Nanobody mutations at a modelled interface with V-type ATP synthase subunit F

The target is subunit F of the V-type ATP synthase from Haploplasma modicum, or possibly one domain of it.

Target sequence: MKNNESIVCLGHDENALLFNSSGIRGIVVKDRSKLLDEINLLIKNDIKIILISDNFKKEVEEVRNELNGVYPIFLLLPLDGISKDGVEQIRKDVERATGINLF

The site centers on a strand running from Ile73 to Leu77, with loops on either side, including Pro78 to Ser83. Helices supply Arg64 and a surface extending from Gly86 to Thr98. The binder is a 121-residue nanobody (VHH), and both chains are numbered sequentially rather than by an antibody scheme.

Starting design: QVQLQESGGGLVQPGGSLRLSCAASGRTLNAVFSSWFRQAPGKEREFVAVAIDGGVQTFYADSVQGRFTVSRDDAKNTVYLQMNSLKPEDTAVYYCAIAEFRRSEGLKTYWGQGTQVTVSA

Folding the sequences together gives this model.
Amino acid sequence: MKNNESIVCLGHDENALLFNSSGIRGIVVKDRSKLLDEINLLIKNDIKIILISDNFKKEVEEVRNELNGVYPIFLLLPLDGISKDGVEQIRKDVERATGINLF
Amino acid sequence: QVQLQESGGGLVQPGGSLRLSCAASGRTLNAVFSSWFRQAPGKEREFVAVAIDGGVQTFYADSVQGRFTVSRDDAKNTVYLQMNSLKPEDTAVYYCAIAEFRRSEGLKTYWGQGTQVTVSA
């Protein structure tokens, strides 16, 4: 089964990489000054859902205010202390709640 | 324990409107997804709408886009679905679902018991 190409996790530390085991590409952005560049690259590549550390809430709010369409959907997550089981459940819940796998 | 209760369903004529409510009790939820699903007789449950992070972003199934509006009132711990221009094909049991982040479980989803919406002349 292919990884879902429309969903990415952006984290402030290596907890984002746990998502790779659940078919969600994890990206670590340690340098906050580069976060908006990374988000814009994901938007250019038609990423529909961005799971993102709530550490980046202000940057997400700025991007949301400038969006012209429905996508991407940002999901702010407190990633500190997340477990592998929690990551897998997030994948399933996101797919269900957004309807991506219902059609 | 968190419990969800939908209300506001009923019988309505085509072209009419209904507003569904889903009240959560037990404790205040830090809702990441506040969603509505529906299930028509003989069909699988299908996604209708979701409000994300208190409604800062919303997303809708194509079949309801432009007719339905989802919202959330965090202070009342309540999710709403405003349904306008209702059609017979909107007839279904409507369920709310609220997901909050739980560190060890990811998103924990709570479901309501459903409210019937019937659109018939």

All structures are predicted, and the binding outcomes are computed from them, not measured. Each mutant is made from, and compared with, the best design so far, called the working design. Mutations always refer to binder residues.

Mutant 1. Val32→Glu/Asp53→Ile reduces predicted binding. In the starting design, Val32 of CDR1 rests against target Leu75, and Asp53 of CDR2 forms a salt bridge with target Arg64. The mutant cannot be placed reliably on the target. It puts a charge at a hydrophobic contact and removes one from an ion pair, and either change could be responsible.

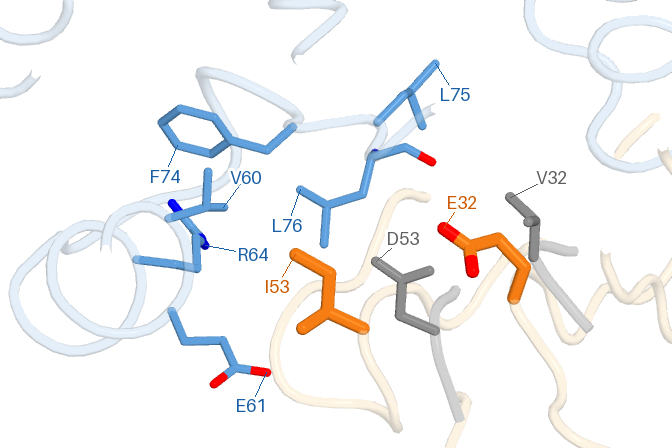
Val32→Glu/Asp53→Ile near target Arg64 and Leu75, with old side chains in gray, new ones in orange and target residues in blue. Dashes in these pictures mark polar contacts in a single prediction; only those that persist from model to model count as bonds in the text.

Mutant 2. Ser104→Gly underperforms in silico. Ser104, in CDR3, only grazes target Ser83, Asp85 and Gly86, yet the mutant has no dependable binding geometry. Such light contacts do not explain the loss, although glycine may make this version of the loop too flexible.

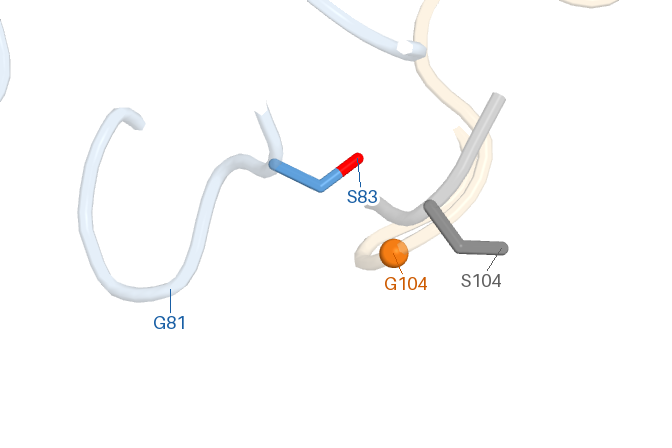
Ser104→Gly, laid onto the earlier design's pose, beside target Gly81 and Ser83.

Mutant 3. With Ala99→Thr/Glu105→Ser, predicted binding is improved, and this becomes the working design. Neither alanine nor threonine at CDR3 position 99 holds a steady target contact. Glu105 brushes target Gly86 and Gln89, whereas serine brushes Asp85 and Gly86. Elsewhere, binder Val50 gains packing on target Thr98, while binder Thr109 loses its hydrogen bond to target Arg96. Removing a negative charge near an acidic loop may help, but this pair alone does not separate the two effects.

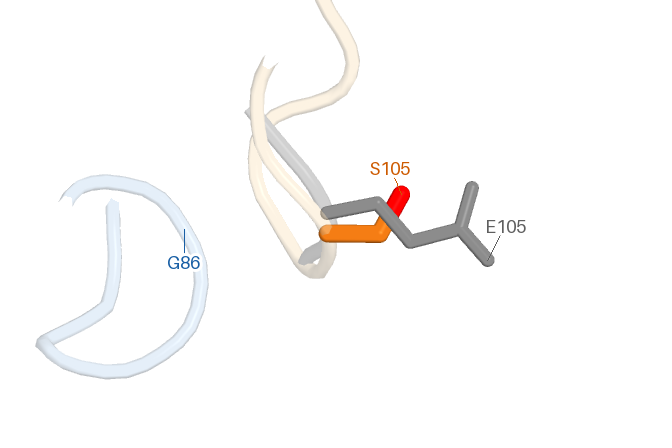
Glu105→Ser next to target Gly86.

Mutant 4. Predicted affinity is much lower for Phe101→Asp. The CDR3 phenylalanine lies against target Leu77, Pro78, Ile82 and Ile90, and the model finds no convincing complex once it is replaced. Aspartate probably fails to cover this hydrophobic patch and is costly to strip of water.

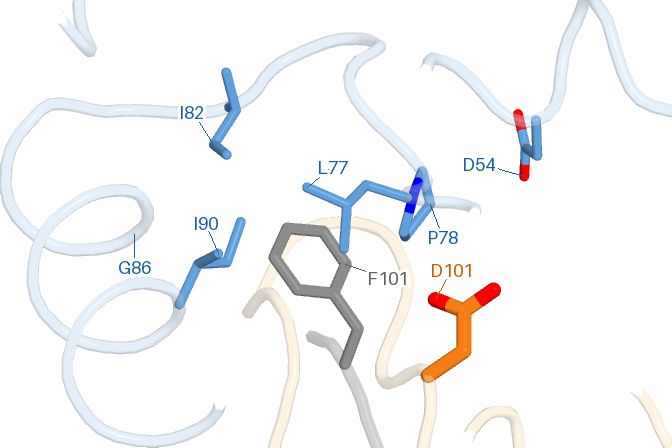
Phe101→Asp with target Leu77, Pro78, Ile82 and Ile90.

Mutant 5. Asp53→Ala/Gly106→Ile strongly reduces predicted binding. Asp53 pairs with target Arg64, and Gly106 of CDR3 makes a backbone-to-backbone hydrogen bond with target Gly86. The mutant's placement is uncertain. Alanine cannot form the salt bridge, and a branched isoleucine may hinder the close backbone approach, so both mutations are plausible causes.

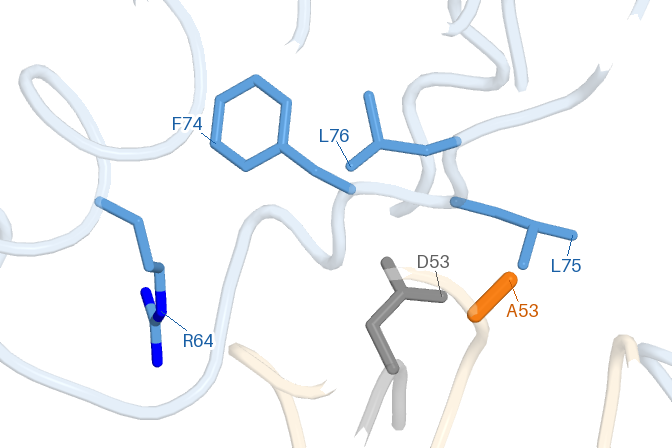
Asp53→Ala near target Arg64, Phe74, Leu75 and Leu76.

Mutant 6. Arg102→Val/Lys108→Tyr outperforms the working design in silico and replaces it. Neither CDR3 position touches the target consistently, before or after mutation, and binder Arg103 loses a hydrogen bond to the backbone of target Asp80. The contacts therefore do not account for the gain. Valine and tyrosine both favor extended backbones and might steady the loop, but their separate contributions are unknown.

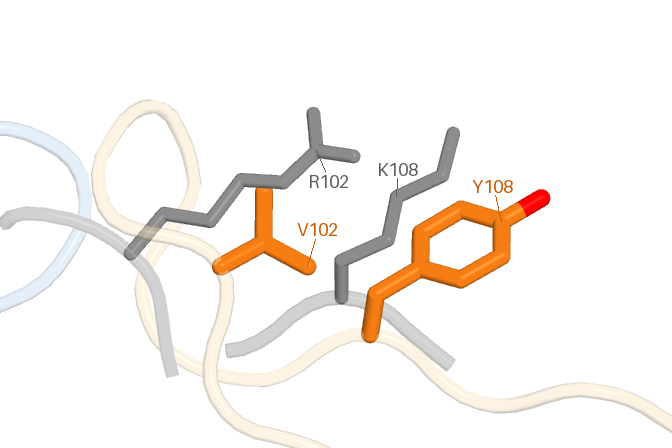
Arg102→Val/Lys108→Tyr, with no target residue close enough to be drawn.

Mutant 7. For Asp53→Glu/Leu107→Glu, predicted affinity is far lower. Asp53 both packs against target Arg64 and pairs with its charge, while Leu107 of CDR3 rests on target Ile90 and Asp93. No reliable pose emerges for the mutant. Glutamate at 53 keeps the charge but extends its reach, and glutamate at 107 would replace nonpolar packing with an acid beside another acid. The second looks more disruptive, though it is not tested alone.

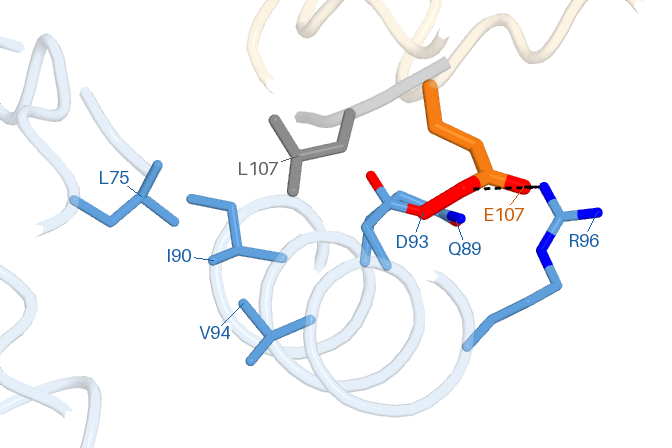
Leu107→Glu near target Ile90, Asp93 and Val94.

Mutant 8. Gly106→Arg lowers predicted affinity. Glycine now makes only glancing contact with target Ile82 and Gly86, and arginine merely skims target Gln89. Binder Ser105 gains a hydrogen bond to the target Pro78 backbone and packing on Ile82. However, binder Phe101 loses target Ile82, Arg103 loses target Gly81, and the Ser104 backbone loses its bond to target Ser83. The long side chain appears to rearrange CDR3 without contributing a firm contact itself.

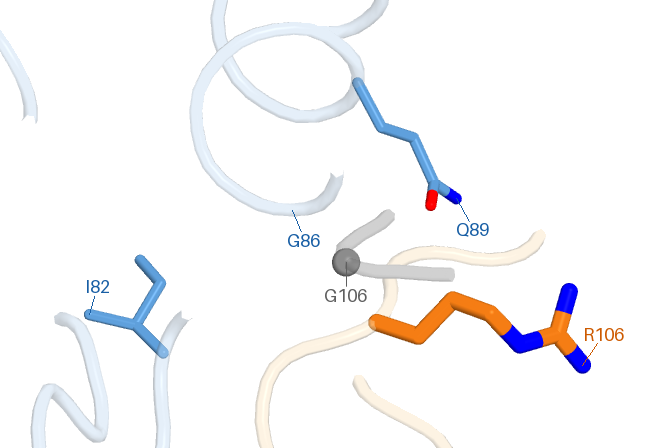
Gly106→Arg with target Ile82, Gly86 and Gln89.

Mutant 9. Predicted binding is reduced by Arg103→Ser. The CDR3 arginine lies against target Gly81 and hydrogen-bonds to its backbone. Serine instead makes a main-chain hydrogen bond with target Ser83. That bond apparently does not compensate for losing arginine's reach and packing surface.

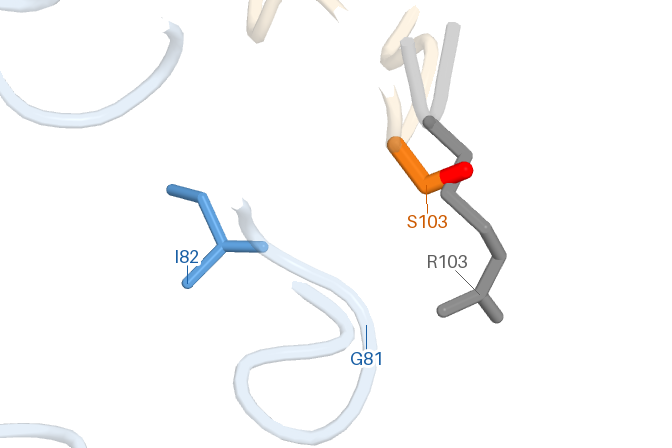
Arg103→Ser beside target Gly81 and Ile82.

Mutant 10. Leu107→Tyr underperforms by a wide margin in silico. Leucine sits against target Ile90 and Asp93, whereas the tyrosine mutant yields no trustworthy pose. A rigid ring with a polar tip may be too large for the space beside this helix.

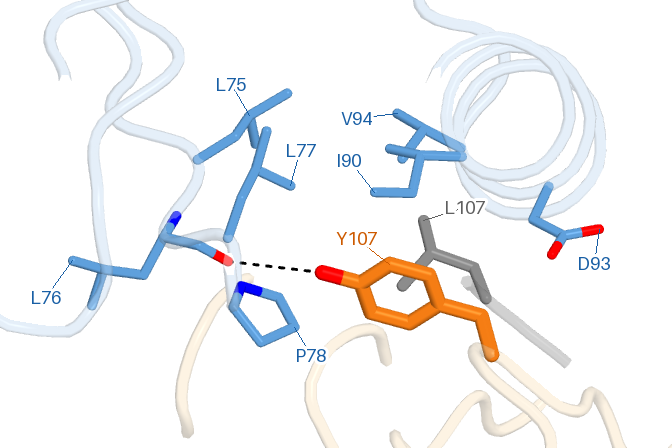
Leu107→Tyr among target Leu75, Leu77, Ile90, Asp93 and Val94.

Mutant 11. Thr99→Ser/Ser105→Asp gives much lower predicted affinity. The faint contact at position 99 shifts from target Ala97 to Arg96. Ser105 grazes target Ser83 and Gly86, and aspartate retains only Gly86. Binder Phe59 also loses packing on target Ile100, as does binder Arg103 on target Gly81. The loss of threonine's methyl group or the return of an acid near target Asp85 could each contribute.

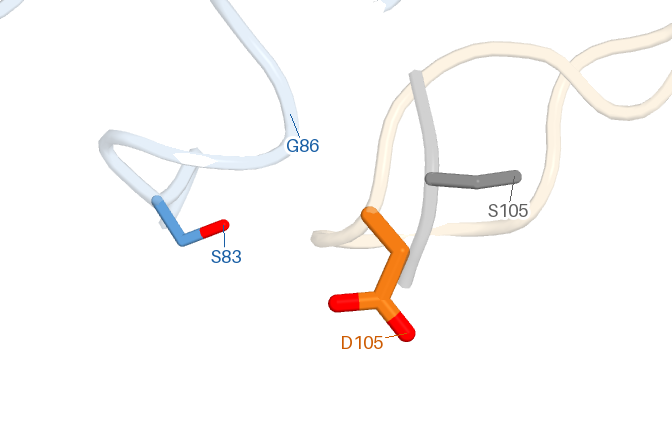
Ser105→Asp near target Ser83 and Gly86.

Mutant 12. Predicted binding is sharply reduced by the reversion Thr99→Ala. Threonine only brushes target Ala97, and alanine has no steady contact. Nevertheless, packing is lost between binder Val50 and target Thr98, binder Phe101 and target Ile82, and binder Arg103 and target Gly81. This single mutation shows that Thr99 matters to the working design, probably by supporting the base of CDR3, and suggests that it contributed to the gain in mutant 3.

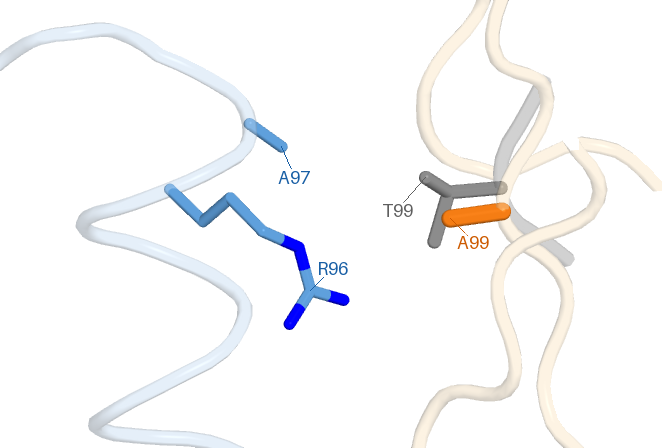
Thr99→Ala near target Arg96 and Ala97.

Mutant 13. Ser104→Gly greatly improves predicted binding and is carried forward. The Ser104 backbone hydrogen-bonds to target Ser83, whereas glycine bonds main chain to main chain with target Gly81. Binder Ser105 takes over at Ser83, bonding to both its backbone and its side chain, and binder Arg103 gains a salt bridge with target Asp80. Binder Asp53 loses its packing on target Arg64 but keeps the salt bridge. The same mutation underperformed in mutant 2, before positions 99, 102, 105 and 108 changed. Glycine's backbone freedom thus seems useful only when the surrounding loop can take advantage of it.

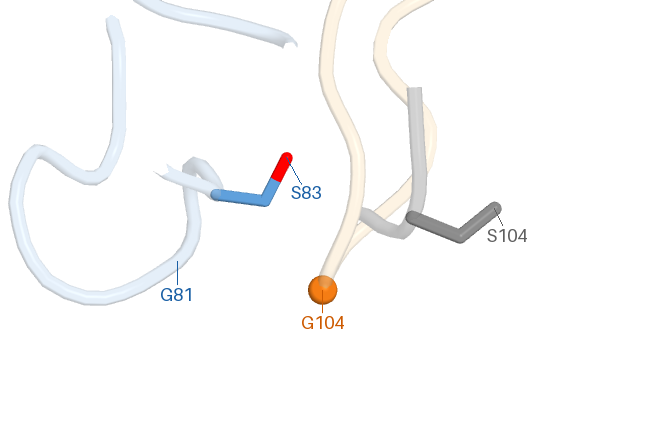
Ser104→Gly beside target Gly81 and Ser83.

Mutant 14. With Gly104→Leu, predicted affinity is far lower. Leucine preserves the main-chain bond to target Gly81 and adds a backbone bond to target Ser83, but the salt bridge between binder Arg103 and target Asp80 disappears. That ion pair is also absent with serine at 104, suggesting that a side chain here restricts the loop shape it requires.

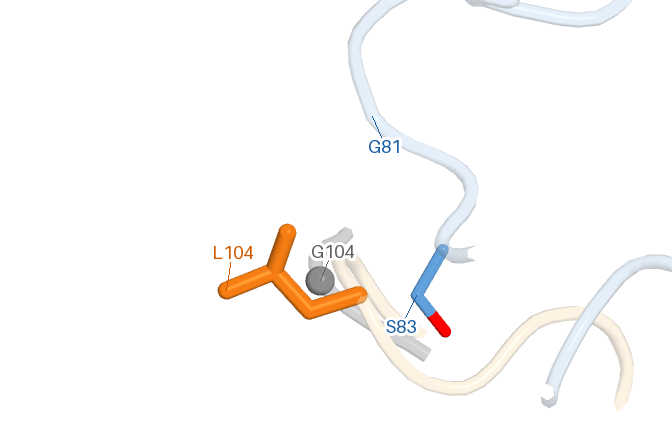
Gly104→Leu beside target Gly81 and Ser83.

Mutant 15. Phe101→Leu/Leu107→Phe markedly underperforms in silico. Phe101 covers target Leu77, Pro78, Gly81 and Ile82, while leucine reaches only Leu77 and Pro78. Phenylalanine at 107 keeps target Ile90 and Asp93 and adds Leu77, and binder Gln57 gains target Ile73. Against this, binder Arg103 loses both its salt bridge to target Asp80 and its packing on Gly81, and binder Phe33 loses target Thr98. The swap preserves overall hydrophobicity, so shape is the likely problem, though it cannot be assigned to one position.

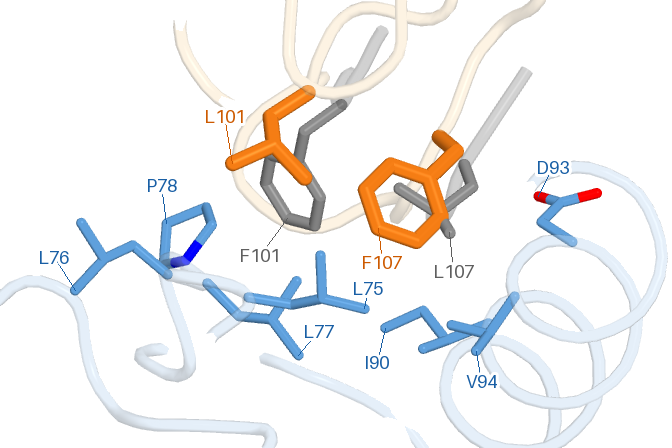
Phe101→Leu/Leu107→Phe with target Leu77, Pro78, Ile90 and Asp93.

Mutant 16. Ile52→Leu/Phe101→Trp greatly reduces predicted binding. Ile52 of CDR2 rests on target Ile73, and Phe101 fits against target Leu77, Pro78, Gly81 and Ile82. The mutant has no well-defined pose. Tryptophan may overfill the phenylalanine site, but altered branching at 52 could also disturb packing on the strand.

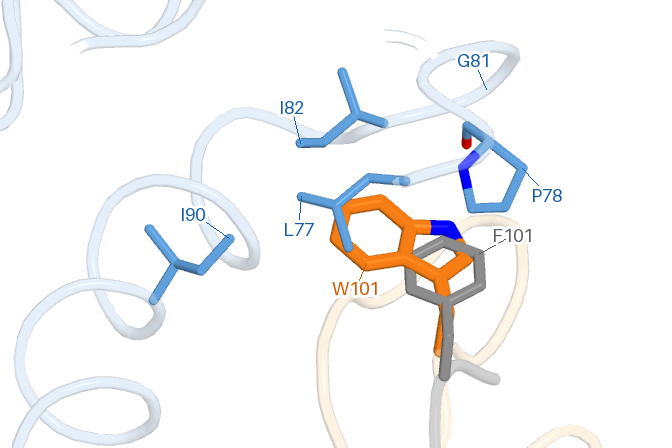
Phe101→Trp with target Leu77, Pro78, Gly81, Ile82 and Ile90.

The best design overall is mutant 13, which carries Ala99→Thr/Arg102→Val/Ser104→Gly/Glu105→Ser/Lys108→Tyr. It far outperforms the starting design in silico, and its interface is modelled with confidence.

Final design: QVQLQESGGGLVQPGGSLRLSCAASGRTLNAVFSSWFRQAPGKEREFVAVAIDGGVQTFYADSVQGRFTVSRDDAKNTVYLQMNSLKPEDTAVYYCAITEFVRGSGLYTYWGQGTQVTVSA

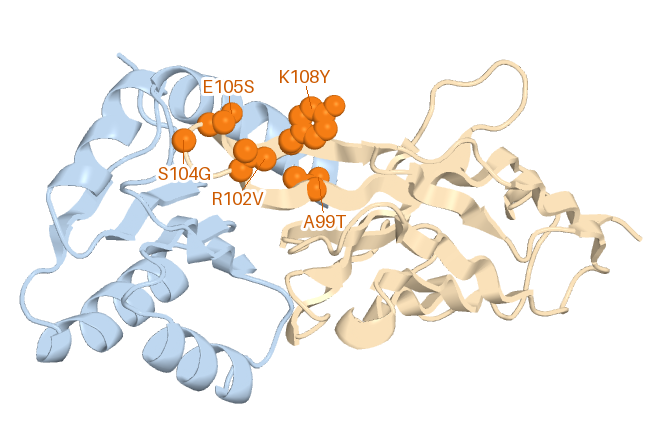
The whole final complex, with the target in pale blue, the binder in pale orange and side chains that differ from the start as orange spheres.

The predictions favor a binder that covers the target's strand and neighboring helix with hydrophobic side chains. Binder Val32 and Phe33 meet target Leu75, and Ile52 and Phe59 meet target Ile73. Binder Phe33, Phe37, Phe47 and Val50 together cover target Val94 and Arg96 to Gly99. Polar support comes from binder Asp53 and Gln57 at target Arg64, with further hydrogen bonds from binder Gln57 to the Pro72 and Phe74 backbones, Ser35 to the Ala97 backbone and Thr109 to Arg96. Most of these binder positions are untested, and Val32, Ile52 and Asp53 are changed only alongside other mutations.

In CDR3, the predictions favor phenylalanine at 101 for the target's Leu77 to Ile82 surface and leucine at 107 for target Ile90 and Asp93. They also favor arginine at 103 to pair with target Asp80, followed by small residues, Gly104, Ser105 and Gly106, that let the backbone lie close to the target's Gly81 to Gly86 stretch. Thr99 and the Val102/Tyr108 pair appear to help indirectly, and glycine at 104 is favored only in the loop that also carries them and Ser105. The changes to avoid, on these predictions, are acids at 101, 105 or 107, aromatic rings at 107, resizing Phe101, adding bulk at 104 or 106, shortening Thr99 or Arg103, and replacing Asp53.